Side-chain replacements in an antibody Fv against UPF0342 protein BK133_09445

The site on UPF0342 protein BK133_09445 posed a problem of mixed chemistry. Its largely helical surface set charged and polar groups among nonpolar ones, and a binder that covers such a surface must make up for the water it strips from each polar group. All structures and outcomes here were computed rather than measured, with changes in binding reflecting how each variant's predicted interface was rated.

Target sequence: MNIHDKAYELAKALKESEEANLLKLAKEAAQADAEAKSMLDDFRERQAFLQQKMMAGEEPSAEDMEKMNKLYETISANPLIGKLLDAERRFAVVFEDVNRIISDVLKSIVD

Starting Fv: VH: EVTLKESGPALVKPTQTLTLTCTFSGFSLSTSGMGVGWIRQPPGKALEWLANIFWKGGTTYNPSLKNRLTISKDTSKNQVVLTMTNMDPVDTATYYCARRLNGIFLVWGQGTMVTVSS VL: DIQMTQSPSSLSASVGDRVTITCLASEDISNYLAWYQQKPGKAPKLLIYAADKLQSGVPSRFSGSGSGTDYTLTISSLQPEDFATYYCQQYYTKPYTFGGGTKVEIK

Structure prediction before any mutation:
């Protein structure tokens, strides 16, 4: 048995999963809608701005965090973005399950 | 307080172009996520969505009317303008503008009745 | 296009009654549904969004429920000011579409 061959088979299974396919479709739908795309872009720009402040040693103010939280609530209520966030969550569960299976093997070997 | 008010002609002849202006206050169309939509209601009939414009200037139109509609904005005047070409008596309706977010219409104007007849 | 079918088209009820209005979507709209109230000669007013979330300033006697294709607006204790026509609207996919309306008359 070749471990690398099995790893490529796993990667293919993840890529071809229902969760990955739904995520791809949700991303395409959100990108194709000018309103949804603009909301996501505005959110990503604000997120990047705050990340840049923290990397420069500045802590975001309470006001910065409140504005970010309100923007997140607004975009998540958009039907296309809401479906994208749900699809991302579902795929993340699959990915965490796979990681747990691999991690359990490592624990059994080294513990 | 958010308000919107529609203005334009009450009577239009068949084949003419209708121009309606929505003047609003209490919000800015430059704010992220904000939009204005147009909806009409023929007498005794269901509401029909026409068009939307949002803060970045993007527009969407009801596909059944797409070739007849143009929507634009003047953010500095808090105005949105709807133009509908080739009016027909079946287009007789009350026309509303509304503040929209994520596909819902949060606050509506009082509406303006437009009659299309010879 | 997603068709929205409301029932009943009209009803009569007494003050204090529990009133239920239904809205059926032609396909699953995943709770992207709004309810509006329209009084005679007035513009619609948003009551409920996301199928079950009450808009700010709307009395708590209004509630929404449902999922998938079947949605319900409930008025727990009808008041004289609730005389109006009620519309559902899906905002799951464009074009956004409305139900035909339910006229509520108070006896």
């Amino acid at each position: 048995m070749n471990i690398h061959d099995k790893a490529y088979e796993l990667a293919k299974a993840l890529k071809e999963s229902e969760e990955a396919n739904l995520l791809k479709l949700a991303k395409e739908a959100a990108q194709a809608d000018a309103e949804a795309k603009s909301m996501l872009d505005d959110f990503r720009e604000r997120q990047a701005f705050l990340q840049q402040k923290m990397m420069a040693g500045e802590e975001p103010s309470a006001e910065d965090m409140e504005k970010m939280n309100k923007l997140y609530e607004t975009i998540s209520a958009n039907p296309l973005i809401g479906k994208l966030l749900d699809a991302e969550r579902r795929f993340a569960v699959v990915f965490e399950d796979v990681n747990r299976i691999i991690s359990d093997v490592l624990k059994s070997i080294v513990d | 307080e958010v308000t919107l008010k529609e203005s334009g002609p009450a009577l239009v002849k068949p084949t003419q172009t209708l121009t309606l202006t929505c003047t609003f206050s209490g919000f800015s169309l430059s704010t992220s996520g904000m939009g204005v939509g147009w909806i009409r209601q023929p007498p005794g009939k269901a509401l029909e969505w026409l068009a939307n414009i949002f803060w970045k200037g993007g527009t969407t139109y009801n596909p059944s009317l797409k070739n007849r509609l143009t929507i634009s904005k003047d953010t500095s005047k808090n105005q949105v303008v709807l133009t509908m070409t080739n009016m027909d008596p079946v287009d007789t309706a009350t026309y509303y503008c509304a503040r929209r977010l994520n596909g819902i219409f949060l606050v509506w104007g009082q509406g303006t009745m437009v009659t299309v007849s010879s | 296009d997603i068709q929205m079918t409301q029932s009943p088209s009209s009803l009569s009820a007494s003050v204090g009654d529990r009133v239920t209005i239904t809205c059926l979507a032609s396909e699953d709209i995943s709770n992207y549904l709004a309810w509006y109230q329209q009084k005679p000669g007035k513009a619609p007013k948003l009551l409920i969004y996301a199928a079950d979330k009450l808009q700010s300033g709307v009395p708590s006697r209004f509630s929404g429920s449902g999922s998938g294709t079947d949605y319900t607006l409930t008025i727990s204790s009808l008041q004289p000011e609730d005389f109006a026509t009620y519309y559902c609207q899906q905002y799951y996919t464009k074009p956004y579409t409305f139900g035909g309306g339910t006229k509520v008359e108070i006896k």

Binder residues are labelled heavy or light and numbered sequentially along each chain, not by an antibody scheme. Each trial made one replacement in the incumbent, the best design so far, and was compared with it.

Trial 1. The replacement was heavy tryptophan 55 to asparagine, in CDR-H2. The starting design had no reliable placement on the target, so the tryptophan's contacts were unknown. In the mutant, predicted target binding was diminished, and the incumbent stayed. The variant could not be placed either, so no contact explained the preference for a large aromatic ring over a small amide.

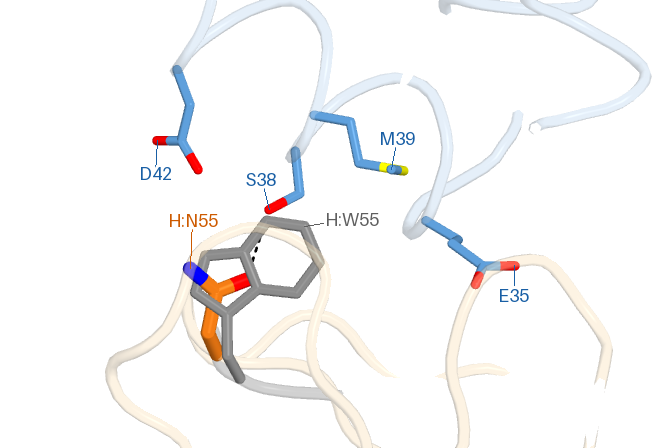
Heavy tryptophan 55 (gray) to asparagine (orange), with target Glu35, Ser38, Met39 and Asp42 in blue. Only one of the repeated predictions is pictured each time, with dashes for its possible hydrogen bonds; a bond that most other predictions lack is treated as absent in the text.

Trial 2. Light tyrosine 32 to isoleucine put a branched aliphatic side chain in CDR-L1, where the tyrosine's partners were likewise unknown. Taken on its own, the replacement appeared to disfavor predicted binding and was dropped. The complex remained too uncertain to supply a structural reason.

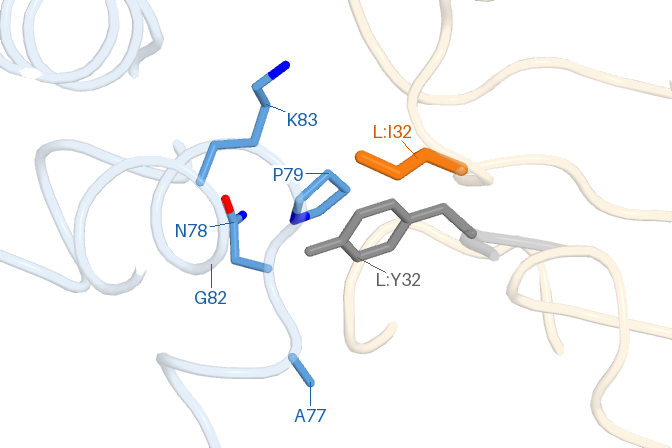
Light tyrosine 32 to isoleucine, with target Ala77, Asn78 and Pro79.

Trial 3. Heavy asparagine 102 to leucine exchanged a CDR-H3 amide, also without assignable contacts, for a hydrocarbon of similar size. Predicted affinity after this replacement was reduced, and the incumbent stood. A polar group may have been useful here, but there was no dependable pose to show how.

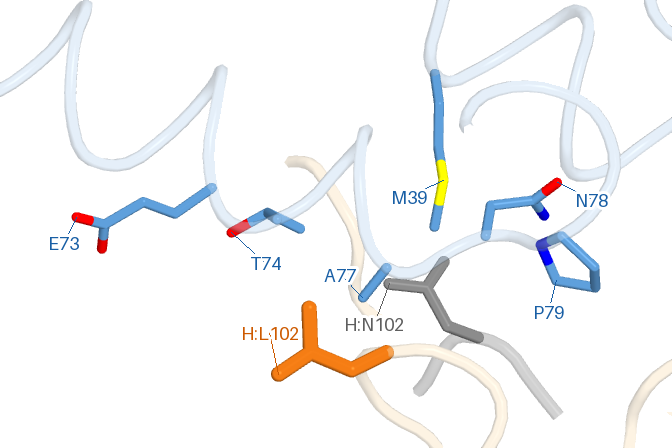
Heavy asparagine 102 to leucine, with target Thr74, Ala77 and Asn78.

Trial 4. Heavy leucine 101 to threonine made the neighboring CDR-H3 residue smaller and more polar. What the leucine touched was unknown. The mutant showed enhanced predicted binding and became the incumbent. The Fv now had a credible pose, yet heavy Thr101 made no consistent contact with the target. Its effect was probably indirect, perhaps through the shape of the loop.

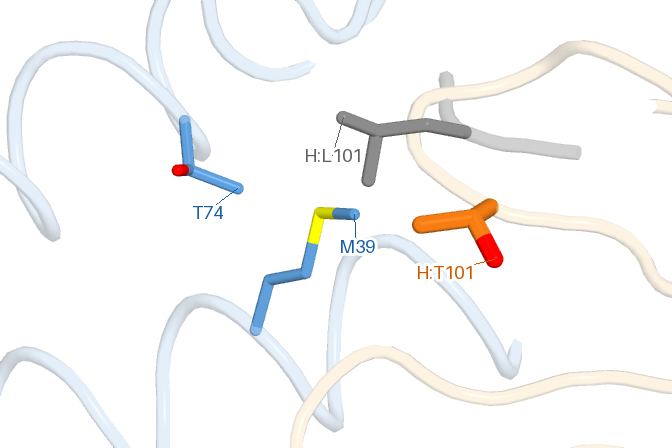
Heavy leucine 101 to threonine, with target Met39 and Thr74.

Trial 5. Heavy tryptophan 55 to threonine altered a residue that, in the new incumbent, lay against target Ser38 and Met39 and hydrogen-bonded to Asp42. By itself, the replacement appeared to disfavor modelled binding strongly and was rejected. The variant had no reliable pose. Threonine can form hydrogen bonds, but it presumably lacked the reach and broad face of the indole.

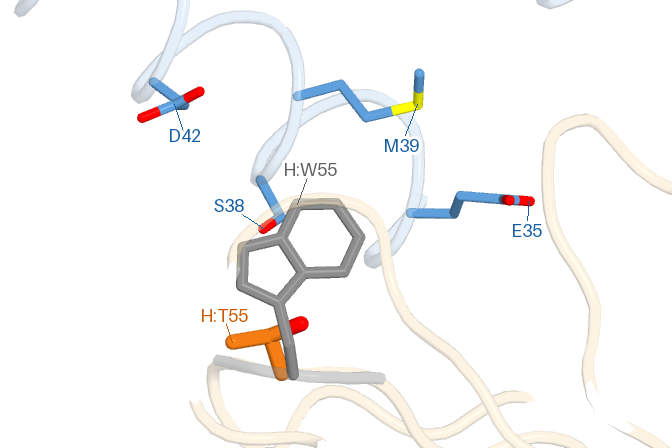
Heavy tryptophan 55 to threonine, with target Ser38, Met39 and Asp42.

Trial 6. Heavy tryptophan 55 to methionine offered the same three target residues a flexible, nonpolar side chain. Predicted affinity was greatly reduced, and tryptophan stayed. Once more the Fv could not be placed with confidence. Together with asparagine and threonine, this suggested that neither polarity nor hydrophobicity was enough, and that the position favored a large ring bearing a hydrogen-bond donor.

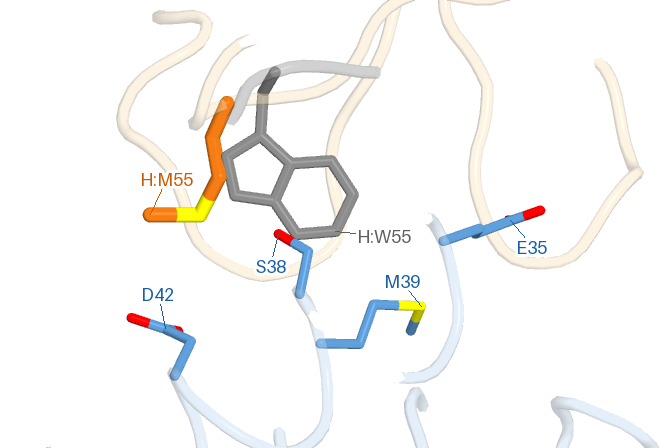
Heavy tryptophan 55 to methionine, with target Ser38, Met39 and Asp42.

Trial 7. Light lysine 94 to tyrosine changed a CDR-L3 residue that formed a salt bridge with target Asp33. In the mutant, predicted binding was roughly preserved, and the incumbent was kept. The tyrosine found no lasting partner. The bridge therefore seemed to be worth little, as is common when water competes for both charges.

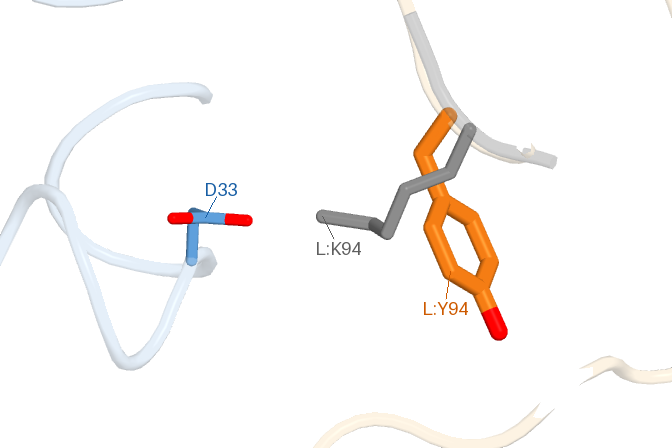
Light lysine 94 to tyrosine, with target Asp33.

Trial 8. Heavy threonine 60 to serine removed a methyl group from a CDR-H2 residue that grazed target Asp33 and Ala34. Taken alone, it appeared to favor predicted binding, and the variant became the incumbent. The serine had no regular contact with the target. Relief of slight crowding was possible, but the contacts did not establish a cause.

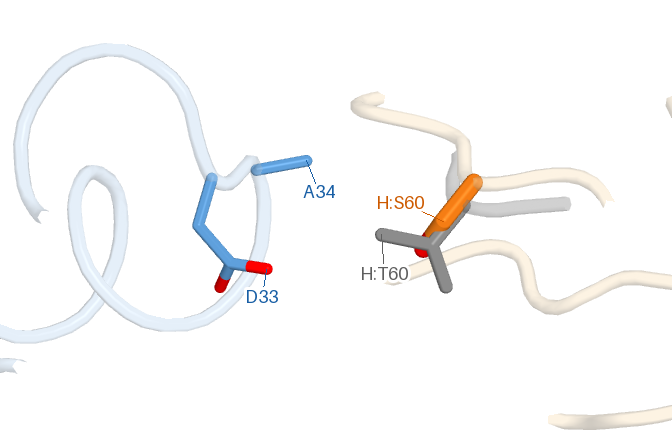
Heavy threonine 60 to serine, with target Asp33 and Ala34.

Trial 9. Heavy glycine 58 to glutamine added a side chain where CDR-H2 just brushed target Ala34. Computed affinity after the replacement was sharply reduced, so glycine was retained. No trustworthy pose remained. There may have been too little room, or the loop may have needed backbone angles that only glycine adopts easily.

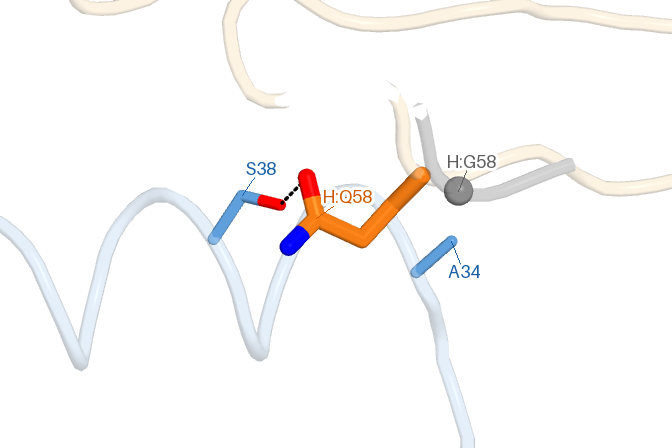
Heavy glycine 58 to glutamine, with target Ala34 and Ser38.

Trial 10. Heavy lysine 56 to tyrosine changed a CDR-H2 residue that rested on target Ser38 and formed salt bridges with Asp42 and Glu45. The mutant's predicted binding was greatly diminished, and the incumbent stayed. The variant's position on the target was uncertain. A rigid, neutral ring probably could not stand in for a flexible cation beside these carboxylates.

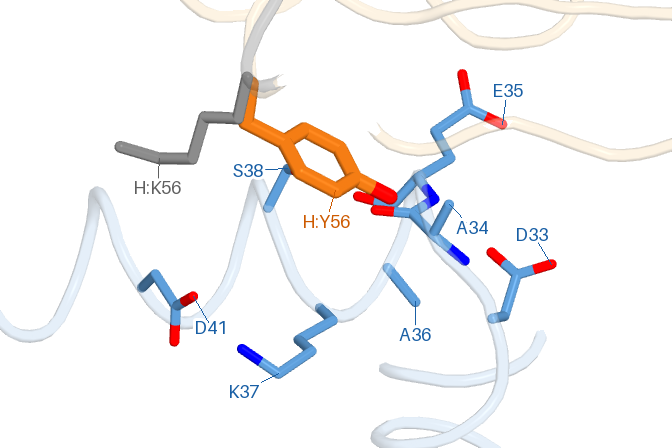
Heavy lysine 56 to tyrosine, laid onto the earlier design's pose, with target Ala34, Ser38 and Asp41.

Trial 11. Light tyrosine 32 to proline replaced a residue that hydrogen-bonded to the backbone of target Ala77 and lay against Asn78 and Pro79. On its own, it appeared to disfavor predicted binding heavily and was discarded. Proline kept only the Pro79 contact, although heavy Lys56 gained one with target Asp41. Since isoleucine had also fared poorly, loss of the aromatic side chain was a likely cause, perhaps compounded by proline's constrained backbone.

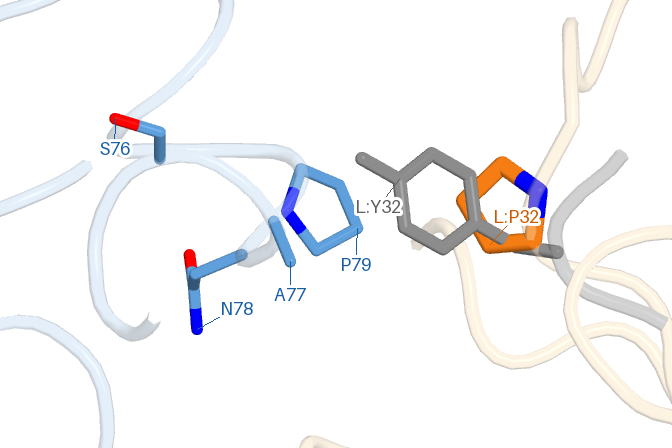
Light tyrosine 32 to proline, with target Ala77, Asn78 and Pro79.

Trial 12. Heavy glycine 58 to valine put a branched group at the glancing contact with target Ala34. Predicted affinity was much reduced, and the incumbent stood. Valine packed against Ala34, and heavy Asn102 gained contacts with target Thr74, Ala77 and Asn78. However, heavy Phe54 lost its packing against Ala34, and heavy Trp55 its packing against Ser38 and Met39. A side chain here apparently displaced the loop's aromatic residues, which could also account for the glutamine result.

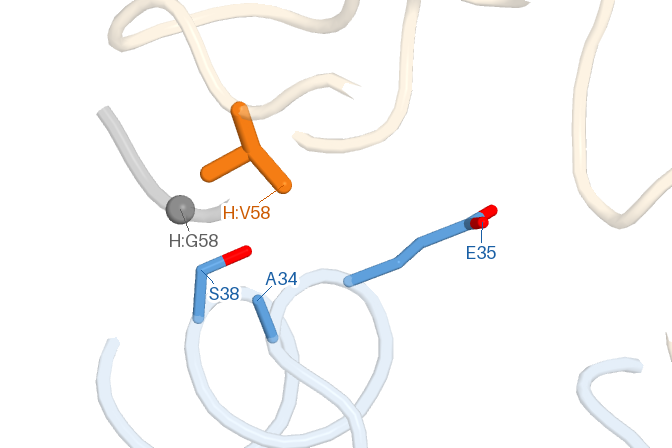
Heavy glycine 58 to valine, with target Ala34, Glu35 and Ser38.

Trial 13. Light tyrosine 92 to phenylalanine removed the hydroxyl from a CDR-L3 residue that touched target Pro79 and Lys83 and hydrogen-bonded to the latter. In the mutant, modelled binding was essentially preserved, and the incumbent was kept. Phenylalanine touched only Pro79, while heavy Lys56 gained packing against target Asp41. The Lys83 contacts seemed dispensable.

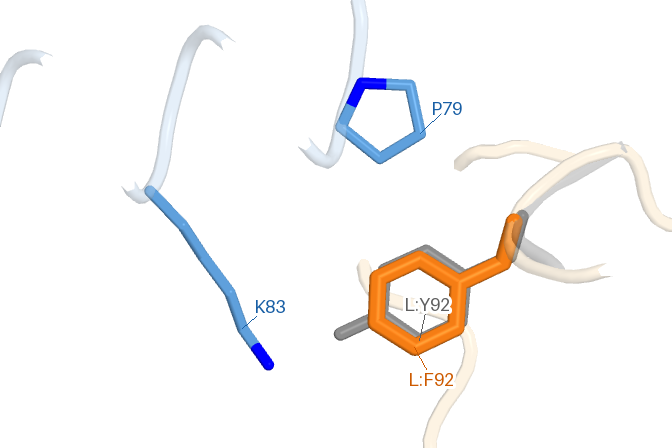
Light tyrosine 92 to phenylalanine, with target Pro79 and Lys83.

Trial 14. Heavy asparagine 102 to arginine placed a long cation where the amide only skimmed target Thr74. Taken on its own, the replacement appeared neutral for predicted binding and was not carried forward. Arginine packed against Thr74 and hydrogen-bonded to it. The cost of ordering and desolvating a long, charged side chain may have offset those gains.

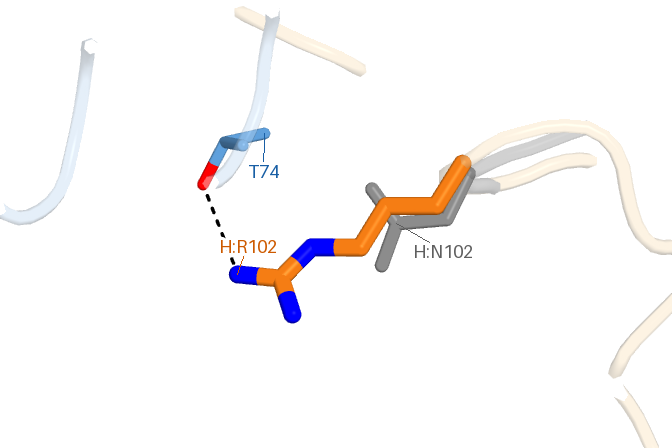
Heavy asparagine 102 to arginine, with target Thr74.

Trial 15. Heavy arginine 100 to threonine shortened and neutralized a CDR-H3 residue that formed a salt bridge with target Glu35. Predicted affinity improved, giving a new incumbent. Threonine made no persistent contact, but heavy Asn102 now hydrogen-bonded through its backbone to Glu35, bonded to the backbone of target Thr74 and packed against Ala77. Meanwhile heavy Lys56 lost its bridge to target Glu45, light Tyr32 its hydrogen bond to Ala77, and light Tyr92 its contact with Pro79. Removing the bulky arginine probably let CDR-H3 settle more closely, outweighing these losses.

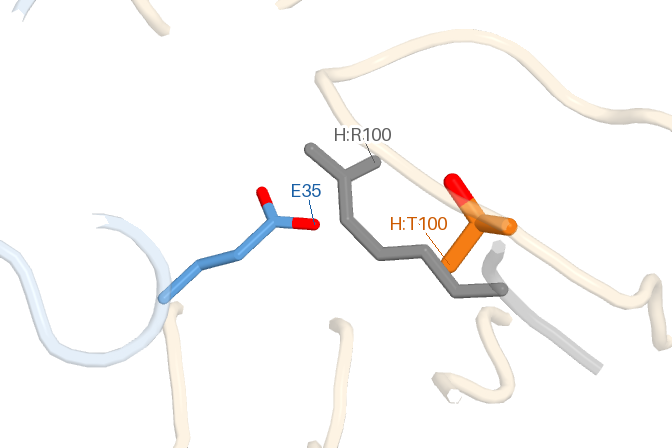
Heavy arginine 100 to threonine, with target Glu35.

Trial 16. Light glutamine 55 to glutamate introduced a negative charge at a CDR-L2 position with no stable target contact. The mutant's predicted binding was about the same, and the incumbent stayed. Glutamate also went without a partner, and presumably lay too far from the target for its charge to matter.

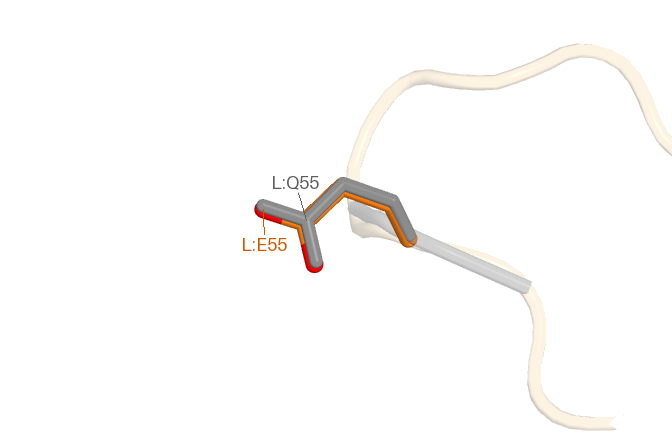
Light glutamine 55 to glutamate, with no target residue near enough to draw.

Trial 17. Heavy asparagine 102 to phenylalanine changed a residue that by now hydrogen-bonded to target Glu35, Thr74 and Asn78 and packed against Ala77 and Asn78. By itself, it appeared to disfavor predicted binding strongly and was rejected. Phenylalanine kept the backbone bond to Glu35 and touched all four residues as well as Met39, but the bonds to Thr74 and Asn78 vanished. Wider packing apparently could not repay lost hydrogen bonds, in keeping with the earlier decline with leucine and tolerance of arginine.

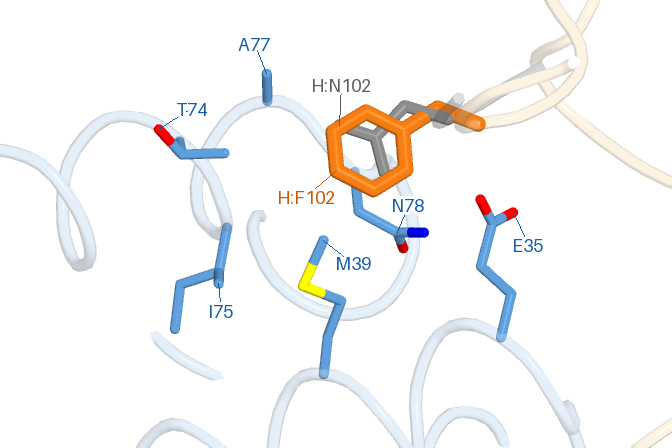
Heavy asparagine 102 to phenylalanine, with target Glu35, Met39, Thr74, Ala77 and Asn78.

Trial 18. Light tyrosine 91 to proline altered a CDR-L3 residue in marginal contact with target Pro79. Predicted affinity was practically unchanged, and the incumbent was retained. The new proline made the same faint contact, and light Tyr92 regained its packing against Pro79. The aromatic ring at light position 91 seemed to contribute little.

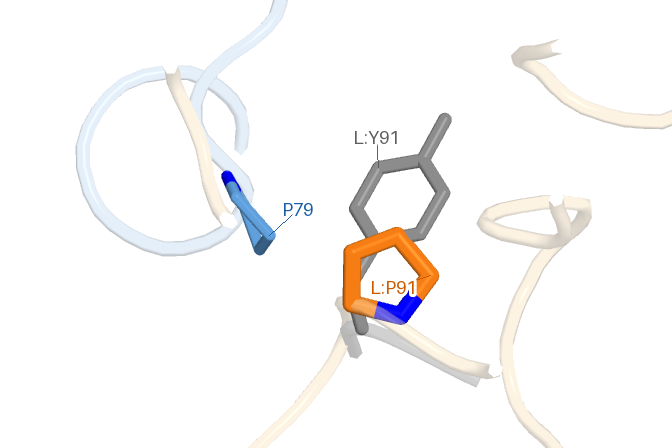
Light tyrosine 91 to proline, with target Pro79.

The best design was the incumbent from trial 15, with three heavy-chain replacements: threonine 60 to serine, arginine 100 to threonine and leucine 101 to threonine. Its predicted binding ranked far above that of the start, although confidence in the modelled interface was only moderate.

Final Fv: VH: EVTLKESGPALVKPTQTLTLTCTFSGFSLSTSGMGVGWIRQPPGKALEWLANIFWKGGTSYNPSLKNRLTISKDTSKNQVVLTMTNMDPVDTATYYCARTTNGIFLVWGQGTMVTVSS VL: DIQMTQSPSSLSASVGDRVTITCLASEDISNYLAWYQQKPGKAPKLLIYAADKLQSGVPSRFSGSGSGTDYTLTISSLQPEDFATYYCQQYYTKPYTFGGGTKVEIK

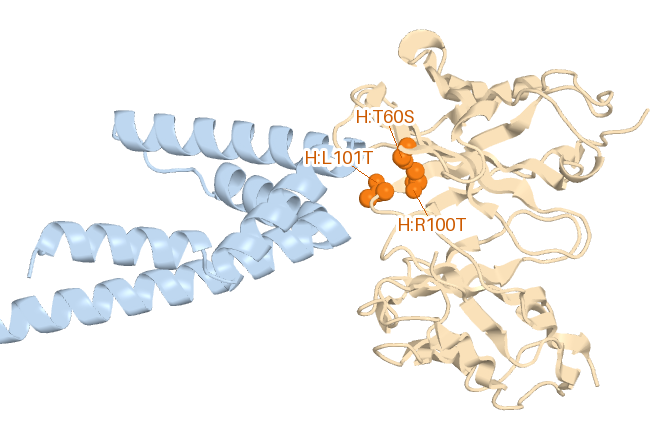
The final complex, with the target pale blue, the binder pale orange and the side chains that differ from the start as orange spheres.

Against target Ser38, Met39 and Asp42, the predictions favored a large hydrogen-bonding aromatic at heavy 55 and a cation at heavy 56, supported by glycine at heavy 58. Heavy Phe54, against target Ala34 and Glu35, and heavy Ser32, bonded to Asp42, completed this patch but were not varied. Around target Thr74 to Pro79, they favored a polar, hydrogen-bonding residue at heavy 102 and tyrosine at light 32. The links from light Tyr92 to target Lys83 and from light Lys94 to target Asp33 appeared optional.

At heavy 60, 100 and 101, the predictions favored small polar residues, even though these made no steady contact themselves. The changes to avoid were removing the aromatic ring at heavy 55 or light 32, trading the charge at heavy 56 for a ring, adding bulk at heavy 58 and making heavy 102 nonpolar.